The target is ribosomal protein L14 from Giardia.

Target sequence: MSYHRFVEAGRLVYLGDGPDKGKLAVIVDILSTAAVLIDGPTTGVKRQVVSLRWAMLTDQVINISEKPTTEQLKKEIEASPAIDTFMNSVWGKKIQQQRLRAKATFEDMGKIAKLRRERKMAMKRIAMSIK

Starting antibody Fv, with each chain numbered sequentially: VH: EVQLQQSGAELVKPGASVKLSCTASGFPYDDNYFHWVKQRPEQGLEWIGRINSGDGDTKYDPKFQGKATITADTSSNTAYLQLSSLTSEDTAVYYCARYADENYWGQGTTLTVSS VL: DIVLTQSQKFMSTSVGDRVSVTCKASQNINNFLAWYQQKPGQSPKALIYSASNRASGVPDRFTGSGSGTDFTLTISNVQSEDLAEYFCQQDYRYPLTFGGGTKLEIK

Here is the predicted structure of the unmutated complex.
């Protein structure tokens, strides 16, 4: 029997939309059938209410205190392998690949800009020497 | 193919230190976790700790705090386990493992601490 | 620390039999339990993750069950190559911990 993912306190979620799109956070409280309170003190997500449409459930659940403060939650997340386990999953690997490709593209753009600048300076030197 | 190749067997004297290595190949990501596990016949498997080779973050079982130091060299894709102030209780096989969709384990390194 | 107890250190069985290895956690670990097989002279090999999911390449005769505190690895139609030690491991909280192991002997 497969384990089904429920919306519950302690569930690790990936934000598929909104201002923190692409980040992980933990459900702290269920506010309604459409909204949850999330917090991600180790992942750069401030405590906030989000639509359940934004929260993609992972297979990881963290044992958290009832209505923890952000400080308590940070300790509870750090005591859990949940983020480590998720980042080593197929889904987590795809996220890491996307981040690596984005970083490489940025670095490549920097290399291209540097090469273009070097070419420009070389052509300027040639033009000055002809004269 | 993913492989974890560990350093060879070690015979050391009590009180010394040793540094065991684990080199990964075939992994597509720099940002991976290396775990270290100790195995003794009568005490079974004991998790020592892990390192995230991407940012150097470590977690240890409190039992190994002060005994074990885990480091990594991203350029050589190698993780290290340093054990200090060796005693006969440190005689064991030490495994490195990487936590992924499937766990990958190295072949193990036998450490013998003998006077 | 979460203590995992495998009450049977040794078990003996015959080819074709059904055997169950048990693991009890000292607290609720949801389904965050893995099973490993270690054959003599070899590194551990993952069998089961998340209590009931078979790892890639693991035969159907290995099944995991349980949640919370009580977990079982069942080996149906035991084969001679199943001679090994079997360990449970939790990945619910640091430090990660293992059960004491169960050695399976084949007559």
């Amino acid at each position: 029997m497969s384990y089904h993912r429920f919306v519950e306190a302690g569930r690790l979620v990936y934000l598929g939309d909104g201002p923190d799109k692409g980040k992980l956070a933990v459900i702290v409280d269920i506010l309604s059938t459409a909204a949850v309170l999330i917090d991600g003190p180790t992942t750069g997500v401030k405590r906030q209410v989000v639509s359940l449409r934004w929260a993609m459930l992972t297979d990881q659940v963290i044992n958290i205190s009832e209505k923890p403060t952000t400080e308590q939650l940070k300790k509870e997340i750090e005591a859990s392998p949940a983020i480590d386990t998720f980042m080593n999953s197929v889904w987590g690997k795809k996220i890491q690949q996307q981040r690596l490709r984005a970083k490489a593209t940025f670095e490549d753009m920097g290399k291209i800009a540097k090469l273009r600048r070097e070419r420009k300076m070389a052509m300027k030197r040639i033009a000055m020497s002809i004269k | 193919e993913v492989q974890l190749q560990q350093s060879g067997a070690e015979l050391v004297k009590p009180g010394a230190s040793v540094k065991l290595s684990c080199t990964a190949s075939g992994f597509p990501y720099d940002d991976n976790y290396f775990h270290w596990v100790k195995q003794r016949p009568e005490q079974g498997l004991e998790w020592i700790g892990r390192i995230n080779s991407g940012d150097g973050d470590t977690k240890y079982d409190p039992k190994f705090q002060g005994k074990a130091t885990i480091t990594a060299d991203t350029s050589s894709n190698t993780a290290y386990l340093q054990l200090s102030s060796l005693t006969s209780e440190d005689t064991a096989v030490y495994y490195c493992a990487r936590y992924a969709d499937e766990n990958y384990w190295g072949q193990g390194t036998t450490l013998t601490v003998s006077s | 620390d979460i203590v995992l107890t495998q009450s049977q250190k040794f078990m003996s069985t015959s080819v074709g039999d059904r055997v169950s290895v048990t693991c009890k956690a000292s607290q609720n670990i949801n389904n965050f339990l893995a099973w490993y097989q270690q054959k003599p002279g070899q590194s551990p090999k993952a069998l089961i993750y998340s209590a009931s999911n078979r790892a890639s390449g693991v035969p159907d005769r290995f099944t995991g069950s349980g949640s919370g505190t009580d977990f079982t690895l069942t080996i149906s139609n035991v084969q001679s190559e199943d001679l090994a030690e079997y360990f449970c491991q939790q990945d619910y909280r640091y430090p990660l911990t293992f059960g004491g192991g169960t050695k399976l002997e084949i007559k």

All structures and outcomes here are computed rather than measured, so each comparison is a prediction of binding based on a modelled interface.

The first candidate carries light F32->M in CDR-L1 and scores below the starting design. The phenylalanine lies against Q60 and V61 on a target strand, whereas methionine only grazes these residues and D59. A flat, rigid ring probably covers this surface better than a flexible chain does. The starting design remains the running best.

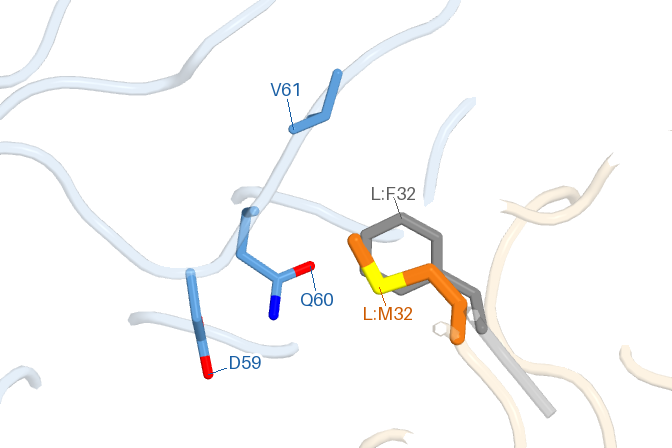
Light F32->M beside target D59, Q60 and V61, with the old side chain in gray, the new one in orange and target residues in blue. Each close-up shows one of several predicted models, with close polar atoms joined by dashes; the text goes by what most predictions agree on, which may be fewer bonds.

Heavy D101->N combined with light Y94->L scores far below the running best. Heavy D101, in CDR-H3, rests on target S89 and hydrogen-bonds to the V90 backbone. Light Y94, in CDR-L3, pairs its backbone with target A79, covers A79, S80 and P81, and hydrogen-bonds to D84. The swaps remove a charge and an aromatic ring, but the candidate cannot be placed reliably on the target, and neither swap can be singled out.

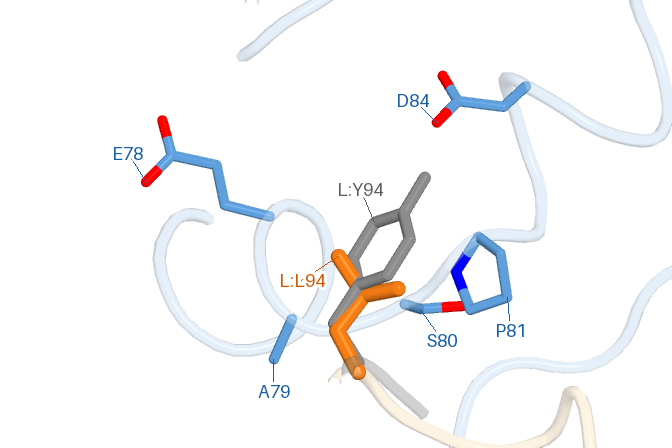
Light Y94->L, laid onto the earlier design's pose, near target E78 to P81 and D84.

With heavy D31->E in CDR-H1, the candidate scores above the running best. The aspartate only brushes target Q96, while the glutamate lightly touches N88 and K93. The longer side chain may bring its negative charge nearer the lysine, although such faint contacts do not establish the cause. Heavy E31 is carried forward.

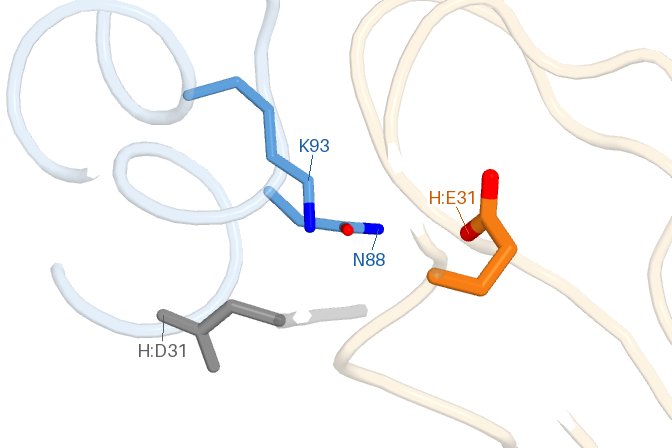
Heavy D31->E near target N88 and K93, with the old binder laid onto the new pose.

Pairing heavy D30->Y with light F32->V puts the next candidate far below the running best. Heavy D30 has no consistent target contact, while light F32 lies against target Q60 and V61. No reliable pose emerges. Losing the light-chain ring is a plausible cost, given the methionine result, but the bulky new heavy-chain tyrosine could also contribute.

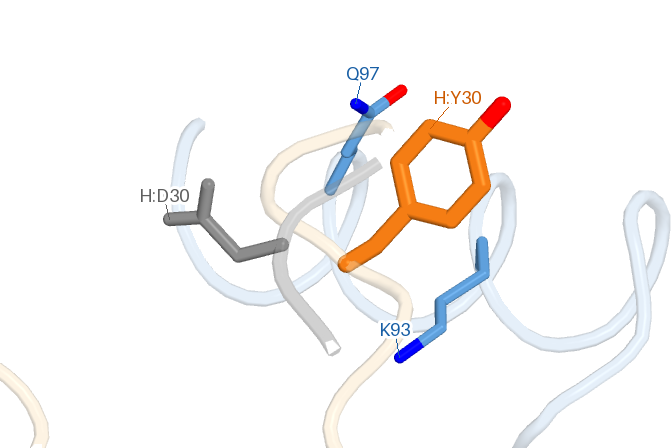
Heavy D30->Y, laid onto the earlier design's pose, near target K93 and Q97.

A candidate with heavy R50->Y, light F32->W and light Y94->M scores far below the running best. Tyrosine cannot reproduce the salt bridge from heavy R50, in CDR-H2, to target D84. Tryptophan enlarges the ring beside target Q60 and V61, and methionine removes the ring over S80 and P81 along with its hydroxyl. The binding arrangement is too uncertain to show which change matters most.

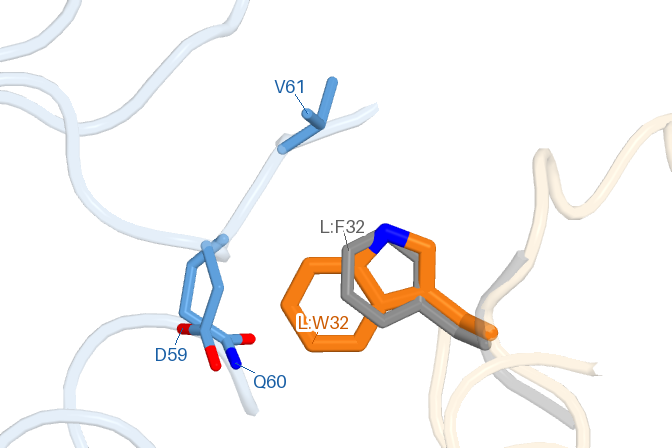
Light F32->W, laid onto the earlier design's pose, beside target D59, Q60 and V61.

Light N30->L, in CDR-L1, scores below the running best. The asparagine just reaches target V61, whereas leucine makes no lasting contact, and heavy K59 loses its hydrogen bond to the target E78 backbone. The added hydrophobic group apparently finds nothing to cover, and the distant loss suggests a small shift in the pose.

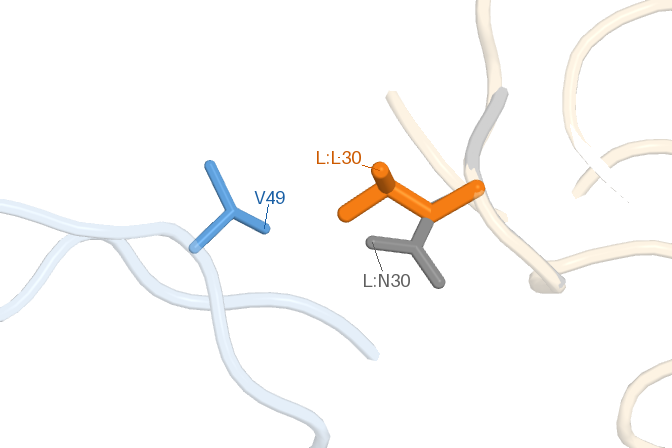
Light N30->L and target V49, with the old binder laid onto the new pose.

Together, heavy N32->Q, heavy R50->K and light N31->R score above the running best. Light R31 settles against target Y3, which the asparagine only skimmed, and arginine's long chain and flat charged tip generally suit an aromatic partner. Heavy K50 preserves the salt bridge to target D84. Heavy Q32 gives up a hydrogen bond to target K93 and only brushes K93 and Q96, while heavy D57 comes close to the like-charged D84. The Y3 contact may outweigh these apparent costs, but no swap is tested alone. All three are carried forward.

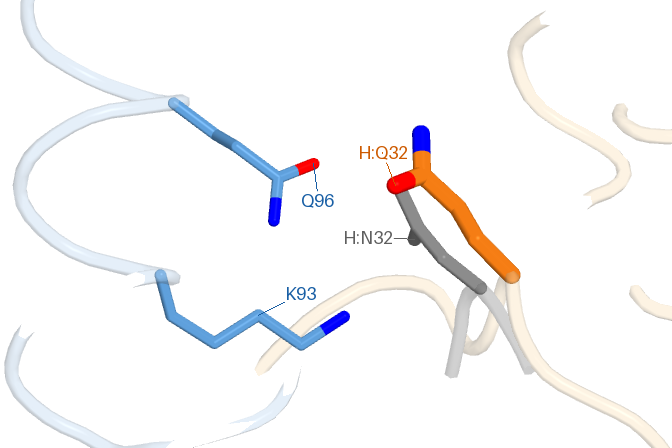
Heavy N32->Q near target K93 and Q96.

The combination of light N30->Y, Y92->W and L96->F falls far below the running best. Light Y92, in CDR-L3, lies against target N63 and hydrogen-bonds to its backbone, while light N30 and L96 lightly touch target V61 and P81, respectively. Every swap adds bulk, so crowding is possible, but there is no dependable pose in which to check this.

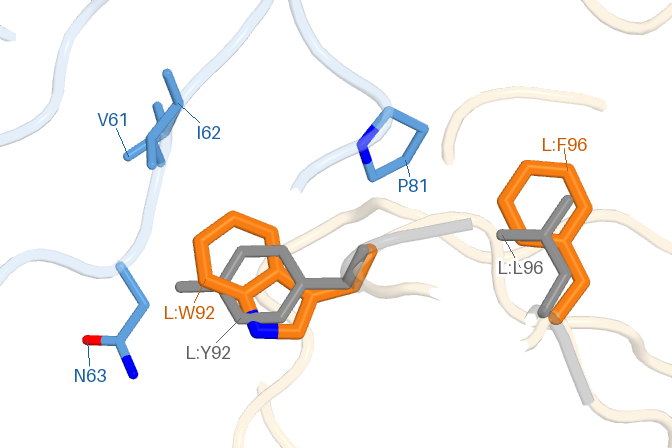
Light Y92->W and L96->F near target V61, I62, N63 and P81.

Light Y92->F with light L96->N scores below the running best. Phenylalanine stays against target N63 but lacks the hydroxyl and loses the backbone hydrogen bond. Asparagine, like leucine, only grazes target P81. Light D91 gains contact with P81 and a hydrogen bond to target T85, yet these do not compensate. Either the missing hydroxyl or the more polar residue beside the proline could be responsible.

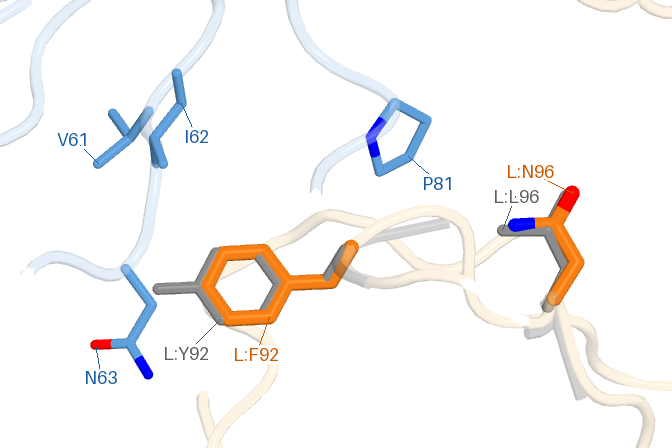
Light Y92->F and L96->N near target V61, I62, N63 and P81.

On its own, light Y94->R scores far below the running best. Arginine keeps the backbone pairing with target A79 and contact with A79 and P81. It also forms a salt bridge with D84 in place of the tyrosine's hydrogen bond, and bonds to the E78 and S80 backbones. Elsewhere, light Y92 loses its bond to target N63, and heavy D57 moves away from D84. The new polar contacts look attractive, so the result suggests that the ring's fit over target A79 to P81 matters more.

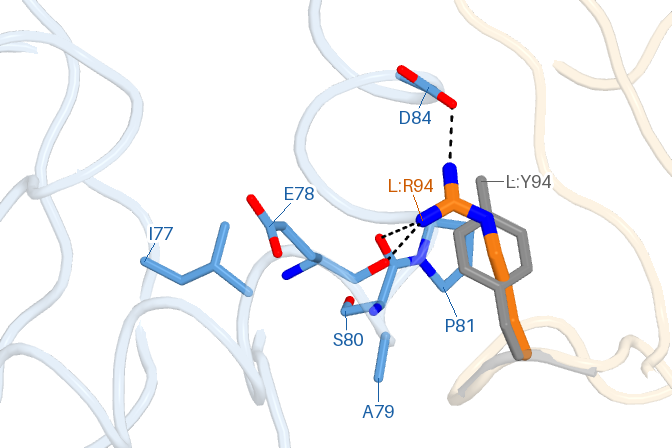
Light Y94->R near target I77 to P81 and D84, with the old binder laid onto the new pose.

Heavy R98->E plus light Y94->L lands far below the running best. Leucine retains the backbone pairing and the contacts with target A79 to P81, but loses the hydrogen bond to D84. Heavy position 98, in CDR-H3, only brushes target N88 with either residue. Heavy D57 leaves target D84, but heavy D101 now approaches the like-charged target D59. Both the lost ring and the charge reversal may contribute.

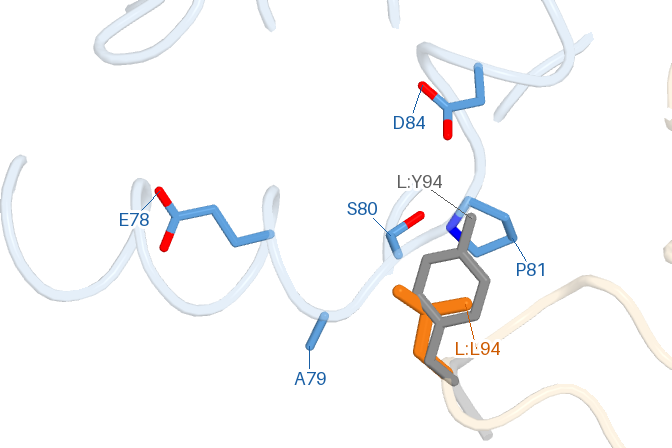
Light Y94->L near target E78 to P81 and D84.

The candidate bearing heavy Y99->F and light D91->L scores above the running best. Heavy position 99 loses its backbone hydrogen bond to target N88, leaving a faint contact, and light position 91 grazes target P81 before and after. The gains appear elsewhere: heavy E31 forms a salt bridge with target K93, heavy R98 settles against N88, and light F32 extends onto D59. Removing polar groups near the interface may let the loops seat better, though the two effects cannot be separated. Both swaps are carried forward.

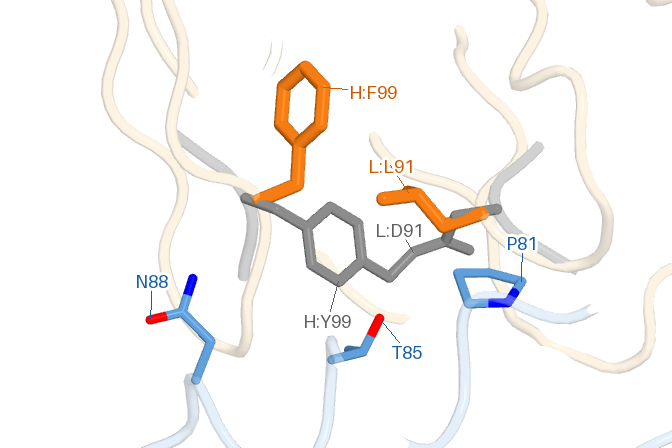
Heavy Y99->F and light D91->L near target P81, T85 and N88.

Restoring arginine through heavy K50->R, alongside light Y94->R, scores below the running best. Both arginines form salt bridges with target D84, and light R94 again bonds to the E78 and S80 backbones. However, it loses the tyrosine's close contact with S80 and P81, and the bridge from heavy E31 to target K93 disappears. The result is consistent with a preference for the ring, although the heavy-chain swap may also play a part.

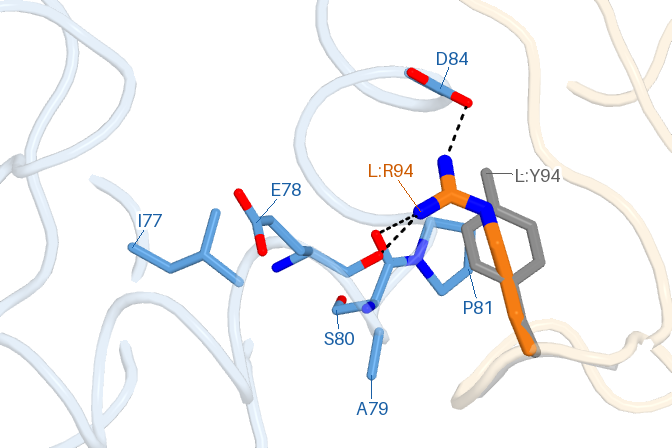
Light Y94->R near target I77 to P81 and D84.

Heavy R98->N scores about level with the running best and is not kept. Arginine lies against target N88 and hydrogen-bonds to its backbone, and asparagine also finds a hydrogen bond to N88. Heavy D30 and E31 lose their bonds to target K93, and E31 its bond to N88. The contacts do not explain why these losses cost so little.

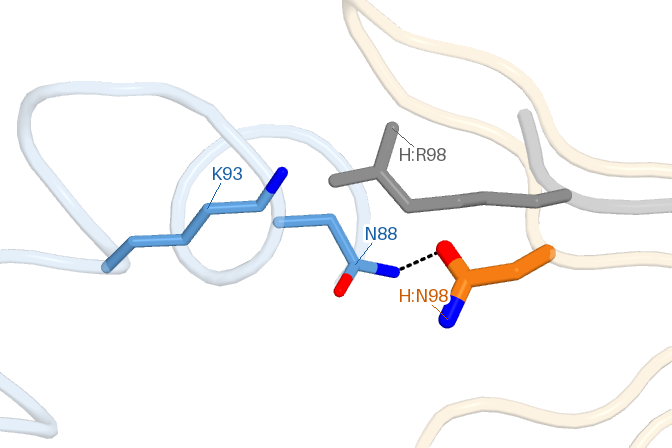
Heavy R98->N near target N88 and K93.

With light Y92->N and Y94->R, the candidate scores far below the running best. Asparagine keeps only faint contacts and loses the bond to the target N63 backbone, while arginine again trades coverage of S80 and P81 for polar bonds. Light N28 gains a backbone bond to target N63, but light F32 leaves D59 and light R93 loses its salt bridge with E76. Removing both rings may loosen the seating of CDR-L3.

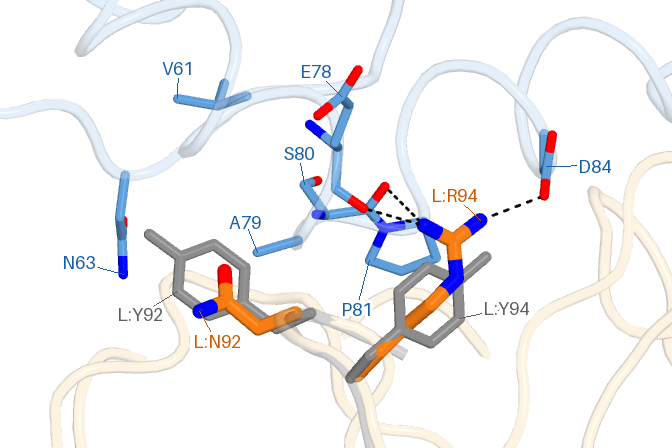
Light Y92->N and Y94->R near target V61, N63, E78 to P81 and D84.

Heavy A100->S with light Y92->N roughly ties the running best and is not retained. Serine keeps the alanine's contact with target N88, adds a bond to its backbone and reaches S89. Asparagine gives up target N63 and only skims S80 and P81. Heavy Y29, Y33 and K59 gain contacts, while heavy D30 and E31 lose their bonds to the target. Gains and losses may cancel, and light Y92 appears replaceable in this setting.

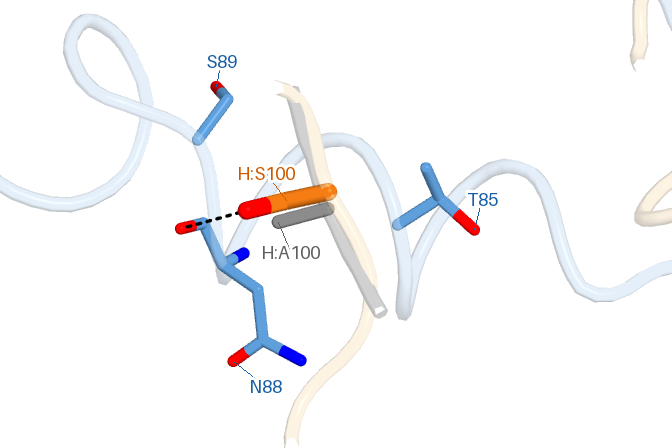
Heavy A100->S near target T85, N88 and S89.

The best design overall carries heavy D31->E, N32->Q, R50->K and Y99->F with light N31->R and D91->L. It scores far above the starting design, and its interface is predicted with confidence.

Final sequence: VH: EVQLQQSGAELVKPGASVKLSCTASGFPYDEQYFHWVKQRPEQGLEWIGKINSGDGDTKYDPKFQGKATITADTSSNTAYLQLSSLTSEDTAVYYCARFADENYWGQGTTLTVSS VL: DIVLTQSQKFMSTSVGDRVSVTCKASQNINRFLAWYQQKPGQSPKALIYSASNRASGVPDRFTGSGSGTDFTLTISNVQSEDLAEYFCQQLYRYPLTFGGGTKLEIK

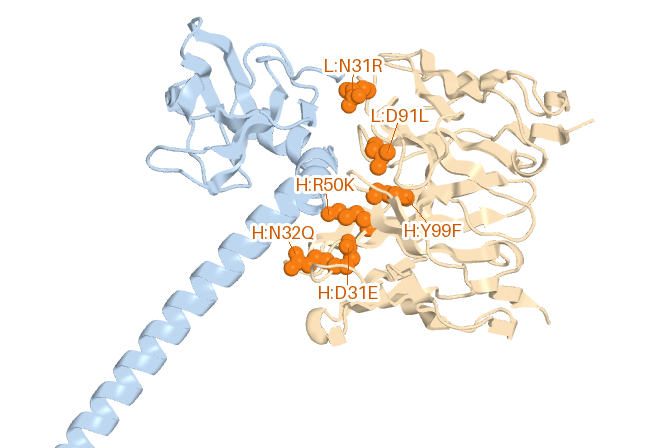
The final complex, with the target in pale blue, the binder in pale orange and side chains that differ from the start as orange spheres.

The predictions favor aromatic light-chain residues on this target, most clearly tyrosine at light 94 over target A79 to P81 and phenylalanine at light 32 against D59 to V61. Light Y92 at target N63 appears useful but less essential. The best design also places light R31 on target Y3, light R93 by E76 and leucine at light 91 near P81.

On the heavy chain, the favored arrangement has a positive residue at 50 facing target D84, glutamate at 31 near K93, and D101 at S89 and V90. Heavy Y29 and Y33 cover the target's helical surface, while heavy 98 accepts arginine or asparagine beside N88. The predictions argue against leucine at light 30, adding bulk at several light-chain positions at once, and giving up the rings at light 32 or 94, even in exchange for extra hydrogen bonds or a salt bridge at 94.